Scientist: The target is the UPF0033 domain-containing protein from Pseudomonadota, and the binder is a nanobody. Each chain is numbered sequentially from its first residue.

Target sequence: MSALTEELDLTLYGCPMHYIKAREAIKNIALEQDIKLLVNTGNAVTEMLNSLRQDGQHCEITTEDVLTTTILVRRKR

Starting binder sequence: QVQLQESGGGLVQAGGSLRLSCAASERTDGISAMGWFRQGPGKEREFAAAIIWVDDSTYYADSVKGRFTISRDNDKNTVYLQMNSLKPDDTAVYYCAARKGTGGRKPRRIPLDYYWGQGTQVTVSS

Predicted structure:
Amino acid sequence: MSALTEELDLTLYGCPMHYIKAREAIKNIALEQDIKLLVNTGNAVTEMLNSLRQDGQHCEITTEDVLTTTILVRRKR
Amino acid sequence: QVQLQESGGGLVQAGGSLRLSCAASERTDGISAMGWFRQGPGKEREFAAAIIWVDDSTYYADSVKGRFTISRDNDKNTVYLQMNSLKPDDTAVYYCAARKGTGGRKPRRIPLDYYWGQGTQVTVSS
């Protein structure tokens, strides 16, 4: 067991593929575990947050760079 | 390894224009963004402009917004920076940069790979 959170780089994918990839990865972690998503800054982040929150997951932005935003997701469902 | 070759720099009078080009040495598979940074005399390297490869979204530093335009060639691994209304403060070495994505899980504590060109000098005289 590690306190380290795995990172998933989704910067090669646009909507909705970036969300589909994120959803698959979240289903493969245990409830209450975390994953970090690297997403292209801008509209892709908004769509990801909306979709994952609608799925019932807890999401928050942990870093924002000009081109890359990191979203911390805790699996709740 | 991605190798980047810049061209188009030079000396220009204030108010003038230049167009920079940057070509990647191989296919852009795995490149998630390309862009330009610049370093002026006595200053740190700063972001100027970038384009996101998957959707062509563009981003600009406030200092160049409205004057610089980044674009890319759909058929080639090339980005362009059109620089208009140049000012002496735009004098700098301009570096092309490419961000490489993994498309999947990445080891923690290893940042996304960035590749840098050698730079091209832009000098704007008053």

Colleague: Every verdict on binding here is computed from a modelled interface, and the structures are models too; nothing is measured.

Scientist: The first mutant carries one swap, Ala33 to Trp, in the binder's CDR1. The old alanine only grazes the target's Leu67. What happens?

Colleague: The mutant is a better predicted binder, so it becomes the parent sequence. Trp33 lies firmly against Leu67, probably because a large aromatic ring offers that leucine more nonpolar surface than a methyl group can. Binder Arg99 shifts as well: it gives up hydrogen bonds to target Asn40 and the Leu67 backbone, and gains a salt bridge with Asp9 and a hydrogen bond to Thr11.

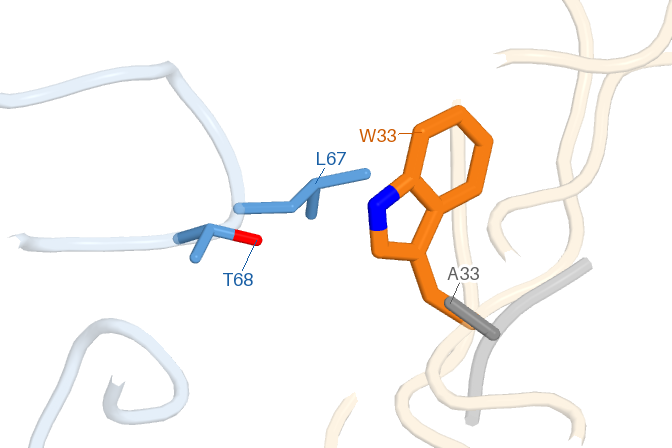
Close-up of Ala33 to Trp in the binder, with the old side chain gray, the new one orange, and target residues Leu67 and Thr68 blue. In every panel, a dashed line is a polar contact in that particular model; the text follows the consensus of the predictions, so the two can differ.

Scientist: On that parent sequence, Gly101 to Ala is a small swap in CDR3. Gly101 sits near the target's Asp9, Thr11 and Leu12 without much contact. Does one methyl group matter?

Colleague: It is a better predicted binder again, and the parent sequence now carries Ala101 alongside Trp33. Ala101 rests on Leu12, a plausible small nonpolar gain. Nearby, binder Ile110 picks up contacts with Glu7 and Leu8, while Gly103 and Gly104 lose backbone hydrogen bonds to Tyr13 and Asp9. The loop has rearranged, so the methyl group may not be the whole story.

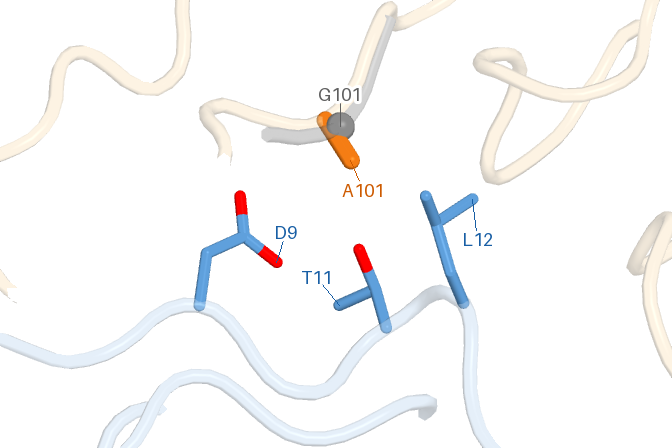
Close-up of Gly101 to Ala in the binder, with target residues Asp9, Thr11 and Leu12.

Scientist: Now Ala50 to Arg, in CDR2. Ala50 lies against target Leu67, close to where Trp33 sits. How does a long, charged side chain do there?

Colleague: This mutant is a far poorer predicted binder, and the parent sequence stays as it is. Arg50 still touches Leu67, but binder Phe47 and Ile52 lose their contacts with that leucine, and Tyr59 loses its hydrogen bond to the Thr41 backbone. The likely reason is size: arginine seems to crowd out neighbors that share the same small surface.

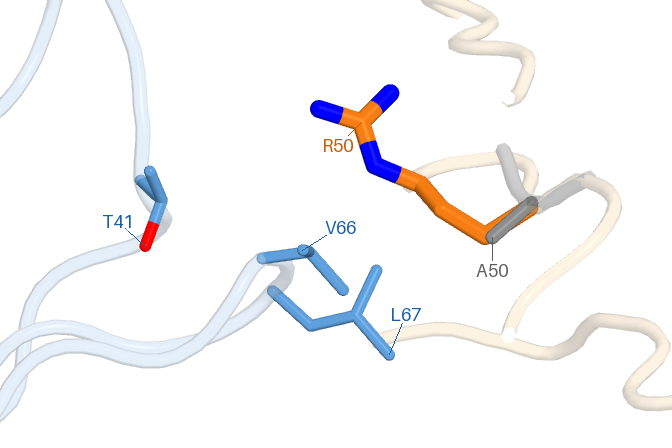
Close-up of Ala50 to Arg in the binder, with target residues Thr41, Val66 and Leu67.

Scientist: The next mutant has two swaps in CDR3, Pro107 to Asn and Arg108 to Tyr. In the parent sequence, Pro107 skims target Leu4, Thr5 and Glu6, and Arg108 skims Leu4 and Glu7. What does the pair do?

Colleague: Together they give a better predicted binder, and both join the parent sequence. Yet the new contacts are as light as the old: Asn107 brushes Leu4 and Thr5, and Tyr108 brushes Glu7. The contacts don't explain the gain, and the pair can't show which swap matters.

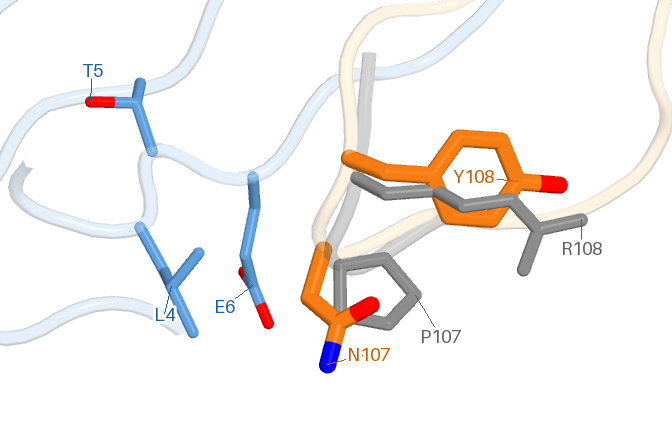
Close-up of Pro107 to Asn and Arg108 to Tyr in the binder, with target residues Leu4, Thr5 and Glu6.

Scientist: Back in CDR1, Ser32 to Gln puts a longer polar side chain where serine rests against the target's Thr11. Can it reach more?

Colleague: It can, but the mutant is about as good a predicted binder as before, and the parent sequence is kept. Gln32 stays against Thr11 and adds hydrogen bonds to Asn40, Thr68 and the Leu67 backbone. Meanwhile Arg99 loses its hydrogen bond to Thr11, Arg105 loses one to the Ala25 backbone, and Tyr59 comes away from Thr41. The gains and losses may simply cancel.

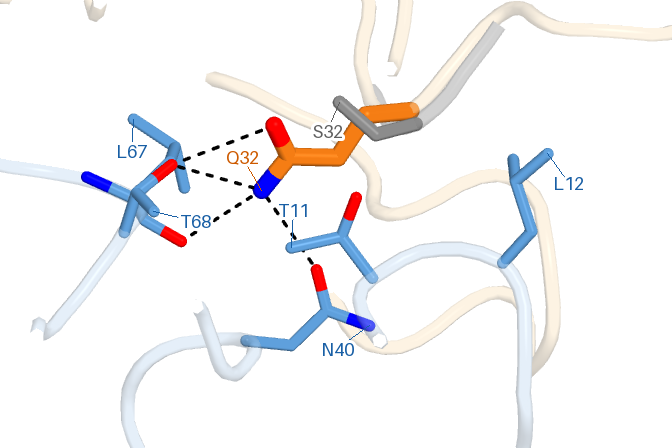
Close-up of Ser32 to Gln in the binder, with target residues Thr11, Leu12, Asn40, Leu67 and Thr68.

Scientist: Then a double mutant: Trp33 to Ala together with Ala50 to Arg. Both old residues lie on target Leu67. Does moving the bulk from one position to the other work?

Colleague: The double mutant is a poorer predicted binder, so the parent sequence stands. Ala33 and Arg50 both still touch Leu67, and Arg50 hydrogen-bonds to the backbones of Thr41 and Val66. Against that, Phe47 and Ile52 lose Leu67, and Tyr59 loses its hydrogen bond to the Thr41 backbone. Arginine's new polar contacts apparently don't make up for the lost nonpolar ones, though this pair alone can't apportion the blame.

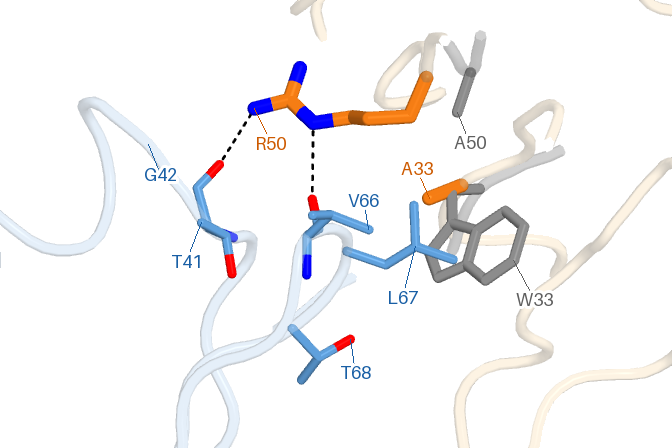
Close-up of Trp33 to Ala and Ala50 to Arg in the binder, with target residues Thr41, Gly42, Val66, Leu67 and Thr68.

Scientist: Another pair in CDR1: Gly30 to Leu with Trp33 to Ala. Gly30 lies near target Leu12 with little contact, and Trp33 covers Leu67. Could a leucine at 30 compensate for the missing ring?

Colleague: Not in the prediction: this is a far poorer predicted binder, and the parent sequence is unchanged. Leu30 finds no lasting contact on the target, and Ala33 only skims Leu67. Arg99 and Thr102 gain hydrogen bonds to Thr68 and Asp9, but these don't rescue it. Losing the large ring over Leu67 probably hurts, though the two swaps aren't separated here.

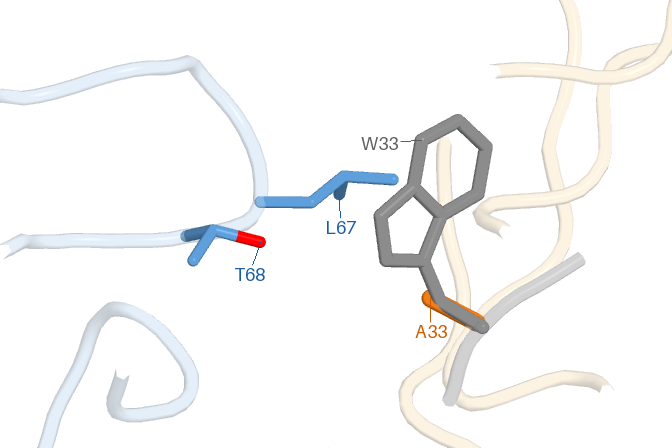
Close-up of Trp33 to Ala in the binder, with target residues Leu67 and Thr68.

Scientist: Tyr114 to Leu is next, late in CDR3. Tyr114 both hydrogen-bonds to the target's Asp65 and rests against it. What does a purely nonpolar side chain do?

Colleague: The mutant is a far poorer predicted binder, and the parent sequence holds. Leu114 makes no lasting contact. Phe47, Ile110 and Leu112 also lose contacts, with Leu67, Leu8 and Thr68 in turn. A likely reason is polarity: leucine's side chain can't hydrogen-bond to an aspartate.

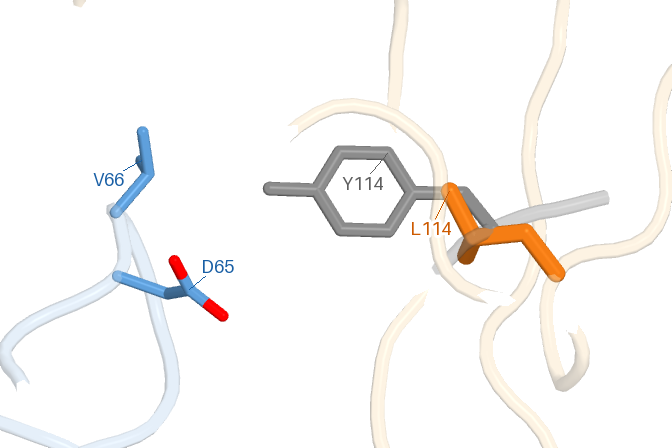
Close-up of Tyr114 to Leu in the binder, with target residues Asp65 and Val66.

Scientist: Ala50 to Arg comes up again, now with Asn107 and Tyr108 in the parent sequence. Ala50 still sits on target Leu67. Does the new background change the answer?

Colleague: No, it is once more a far poorer predicted binder, and the parent sequence remains. Arg50 touches Leu67 and hydrogen-bonds to the Thr41 backbone, but Tyr59 loses its own hydrogen bond there, and Ile52 loses Leu67. As before, the arginine seems too large for the space and displaces its neighbors.

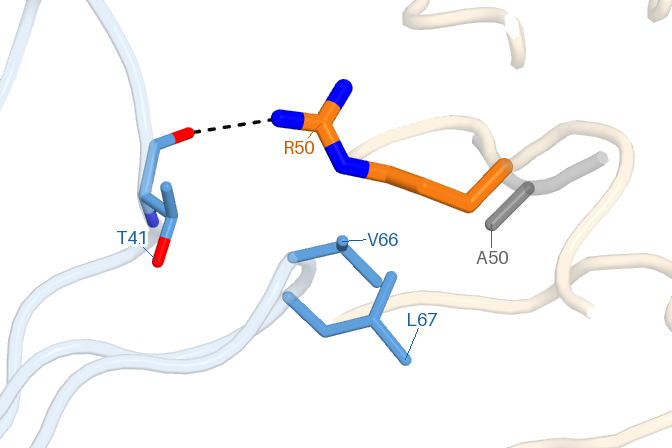
Close-up of Ala50 to Arg in the binder, with target residues Thr41, Val66 and Leu67.

Scientist: Ile110 to Leu, in CDR3, looks like a gentle swap. Ile110 touches target Glu7, Leu8, Asp9 and Leu38, and its backbone hydrogen-bonds to Glu7. Is leucine close enough?

Colleague: It is a poorer predicted binder, so isoleucine stays in the parent sequence. Leu110 keeps none of those contacts, and Arg109 comes away from Glu7 too. The two side chains are equally nonpolar and nearly equal in size, so the difference may lie in their shape; the contacts show the loss without explaining it.

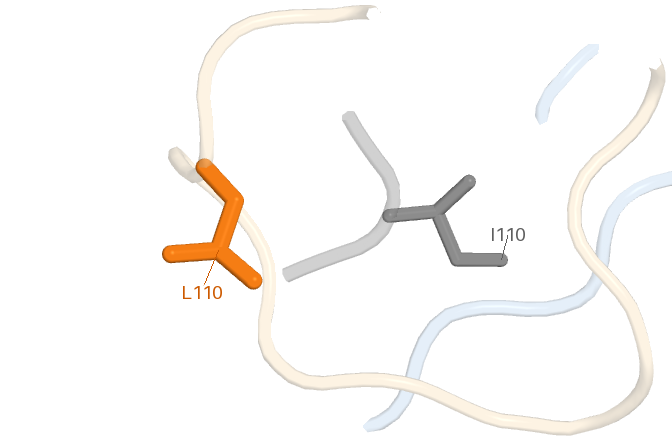
Close-up of Ile110 to Leu, with the old binder laid onto the new pose and no target residue close enough to be drawn.

Scientist: Here is Trp33 to Ala by itself, with nothing else altered. Trp33 lies over target Leu67. What does the single swap say?

Colleague: Alone, it makes a far poorer predicted binder, and the parent sequence keeps Trp33. Ala33 still reaches Leu67, but Phe47, Ile52 and Tyr59 all lose it, while Arg99 gains contacts with Thr68. The smaller side chain probably leaves Leu67 less well covered. Curiously, the double mutant with Arg50 falls less far than either single swap, so positions 33 and 50 seem to depend on each other; perhaps alanine at 33 leaves the arginine more room.

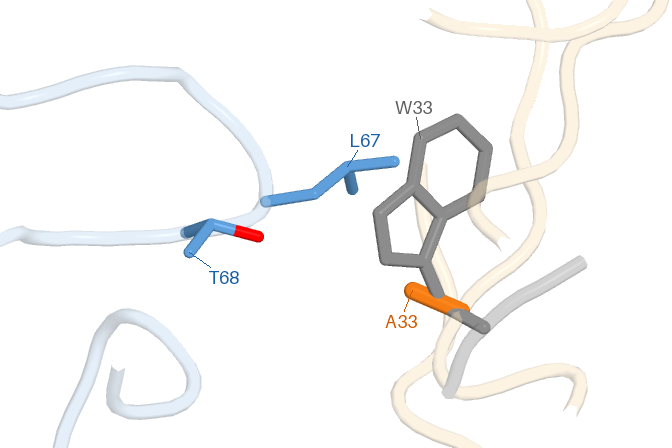
Close-up of Trp33 to Ala in the binder, with target residues Leu67 and Thr68.

Scientist: The next mutant pairs Ile52 to Val in CDR2 with Lys106 to Arg in CDR3. Ile52 touches target Asn40 and Leu67, and Lys106 pairs backbone to backbone with Glu7. Both swaps are conservative. Do they pass?

Colleague: They don't; the pair is a far poorer predicted binder, and the parent sequence is retained. Val52 keeps Asn40 but loses Leu67, as might follow from its smaller size. Arg106 forms a salt bridge with Glu6 and hydrogen-bonds to the Ala25 backbone, but Arg105 loses those same two interactions, and the pairing with Glu7 goes. Neither swap can be blamed alone.

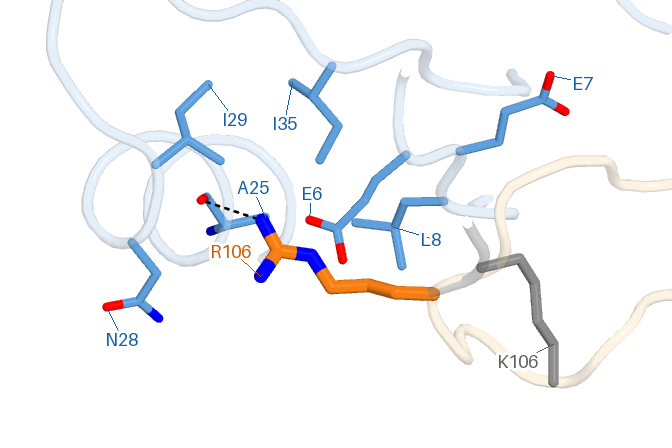
Close-up of Lys106 to Arg in the binder, with target residues Glu6, Glu7, Leu8, Ala25, Asn28, Ile29 and Ile35.

Scientist: Lys106 appears again, this time to Leu, together with Leu112 to Pro. The lysine has its backbone pairing with target Glu7, and Leu112 rests on Thr68. What now?

Colleague: This mutant is a far poorer predicted binder, and the parent sequence survives. Leu106 settles against Glu6 and Leu8 but loses the backbone pairing, and Pro112 makes no lasting contact. Ile110 also loses its hold on Glu7. One possible factor is the loss of a positive charge beside two glutamates, but the swaps come together, so that stays open.

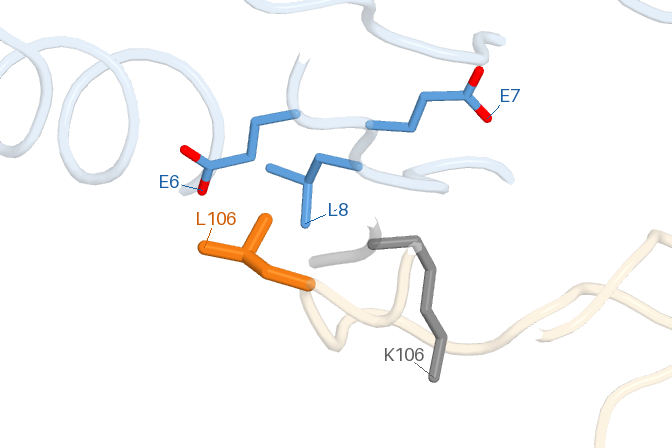
Close-up of Lys106 to Leu in the binder, with target residues Glu6, Glu7 and Leu8.

Scientist: Val54 to Glu is a single swap in CDR2. Val54 nestles against the target's Leu12, Tyr13 and Gly14. How does a negative charge fare there?

Colleague: It yields a far poorer predicted binder, with the parent sequence untouched. The model can't place this mutant reliably, so there are no new contacts to read. A charged side chain probably suits this largely nonpolar patch badly.

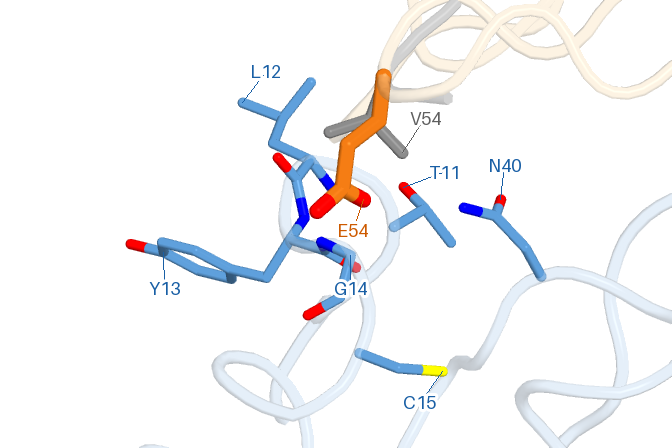
Close-up of Val54 to Glu, with the variant laid onto the earlier design's pose and target residues Thr11, Leu12, Tyr13, Gly14, Cys15 and Asn40.

Scientist: Tyr114 gets a second replacement, Val. The tyrosine still hydrogen-bonds to target Asp65 and lies against it. Is valine any different from leucine?

Colleague: Hardly: it too is a far poorer predicted binder, and tyrosine stays in the parent sequence. Val114 reaches nothing lasting on the target, and Ile110 loses its backbone hydrogen bond to Glu7 and its contact with Leu8. Like leucine, valine has no polar group to offer Asp65, which fits both results.

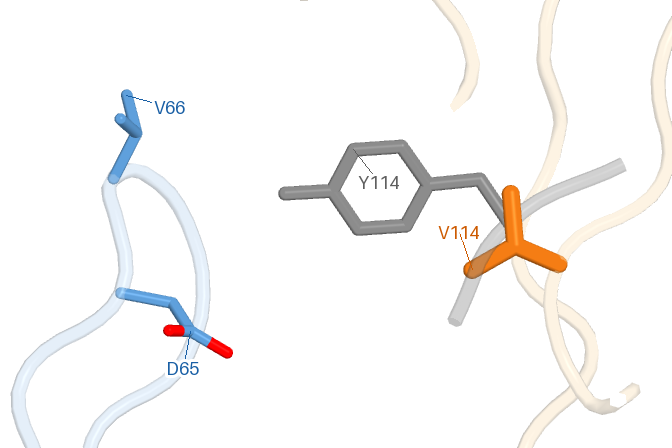
Close-up of Tyr114 to Val in the binder, with target residues Asp65 and Val66.

Scientist: Two CDR2 swaps arrive together, Ala50 to Val and Val54 to Ile. Ala50 sits on target Leu67, and Val54 on Leu12, Tyr13 and Gly14. Each adds only a little nonpolar bulk. Is that tolerated?

Colleague: The prediction says no: a far poorer predicted binder, and the parent sequence stays. The modelled placement is too uncertain to read contacts from. Extra size in a close-fitting region is a reasonable suspect, but which swap does the harm is unclear.

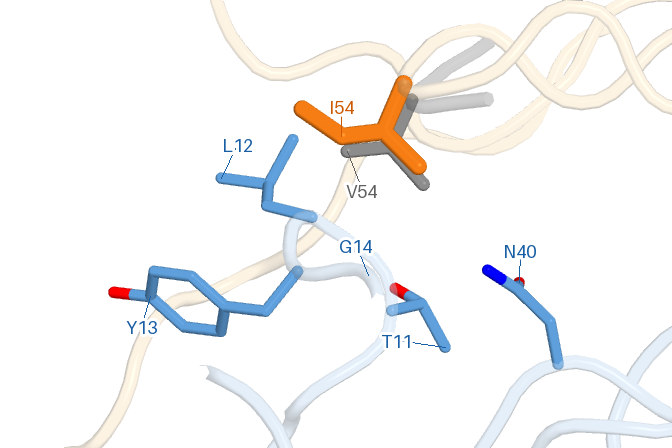
Close-up of Val54 to Ile in the binder, with target residues Thr11, Leu12, Tyr13, Gly14 and Asn40.

Scientist: Ala50 to Ile tests position 50 alone. The alanine lies against target Leu67. Does a nonpolar side chain do better than arginine there?

Colleague: It is likewise a far poorer predicted binder, so Ala50 stays in the parent sequence. Again the model finds no dependable placement. Since isoleucine carries no charge, size looks like the more likely problem at this position.

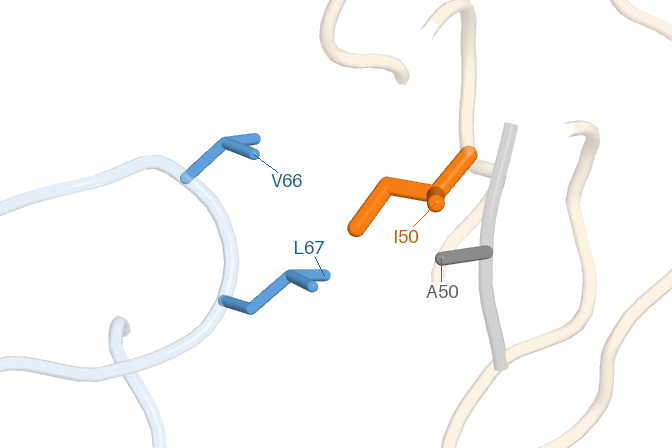
Close-up of Ala50 to Ile in the binder, with target residues Val66 and Leu67.

Scientist: Then Arg99 to His with Asn107 to Gln, both in CDR3. Arg99 holds a salt bridge with target Asp9 and a hydrogen bond to Thr11, while Asn107 merely brushes Leu4 and Thr5. Can histidine stand in?

Colleague: The pair is a far poorer predicted binder, and the parent sequence is kept. Its placement is unreliable, so the new contacts are unknown. Histidine is shorter and less reliably charged than arginine, which may weaken the link to Asp9, though the swap at 107 isn't ruled out.

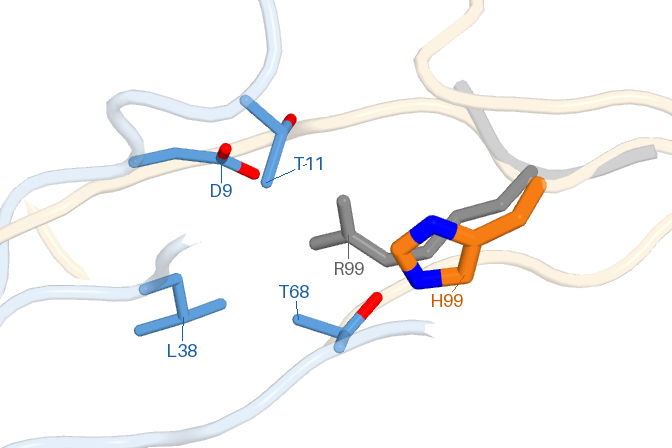
Close-up of Arg99 to His, with the variant laid onto the earlier design's pose and target residues Asp9, Thr11, Leu38 and Thr68.

Scientist: So which sequence is the overall best?

Colleague: It is the one with Trp33, Ala101, Asn107 and Tyr108, a far better predicted binder than the start.

Best binder sequence: QVQLQESGGGLVQAGGSLRLSCAASERTDGISWMGWFRQGPGKEREFAAAIIWVDDSTYYADSVKGRFTISRDNDKNTVYLQMNSLKPDDTAVYYCAARKATGGRKNYRIPLDYYWGQGTQVTVSS

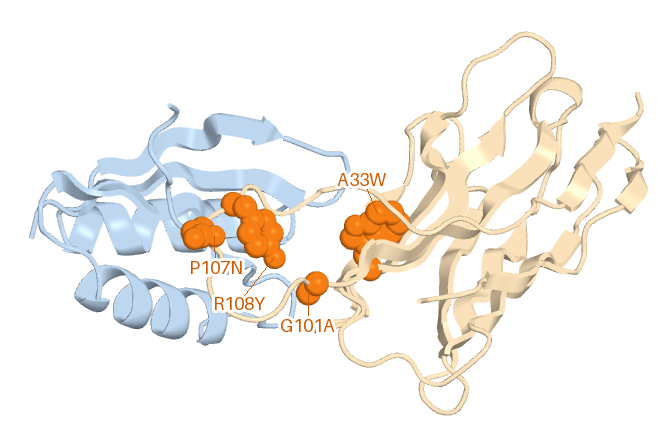
The whole final complex, with the target pale blue, the binder pale orange, and the side chains that differ from the start shown as orange spheres.

Scientist: What does this target want from a binder?

Colleague: The predictions favor a broad nonpolar cover over target Leu67: a large aromatic at 33, with Phe47, Ile52 and Tyr59 around it. Position 50 should stay small, since arginine and isoleucine each do far worse there. At 54, valine suits the patch of Leu12, Tyr13 and Gly14; glutamate is strongly disfavored, and isoleucine is doubtful, having been tried only alongside a change at 50.

Scientist: And CDR3?

Colleague: Small, nonpolar Ala101 is favored beside Leu12. Tyrosine at 114 is worth keeping for Asp65, as neither leucine nor valine replaces it. Isoleucine at 110 is preferred to leucine. Positive charge suits the acidic stretch: Arg105 bridges Glu6 and Arg99 bridges Asp9, although 105 is never varied and 99 only in a pair. Lys106 and Leu112 are best left alone, with the same caution about paired swaps. Asn107 and Tyr108 are favored as a pair, for reasons the contacts don't reveal. Position 32 is more forgiving, with serine and glutamine about equal. Above all, avoid swaps that win one new contact by pushing neighbors off Leu67.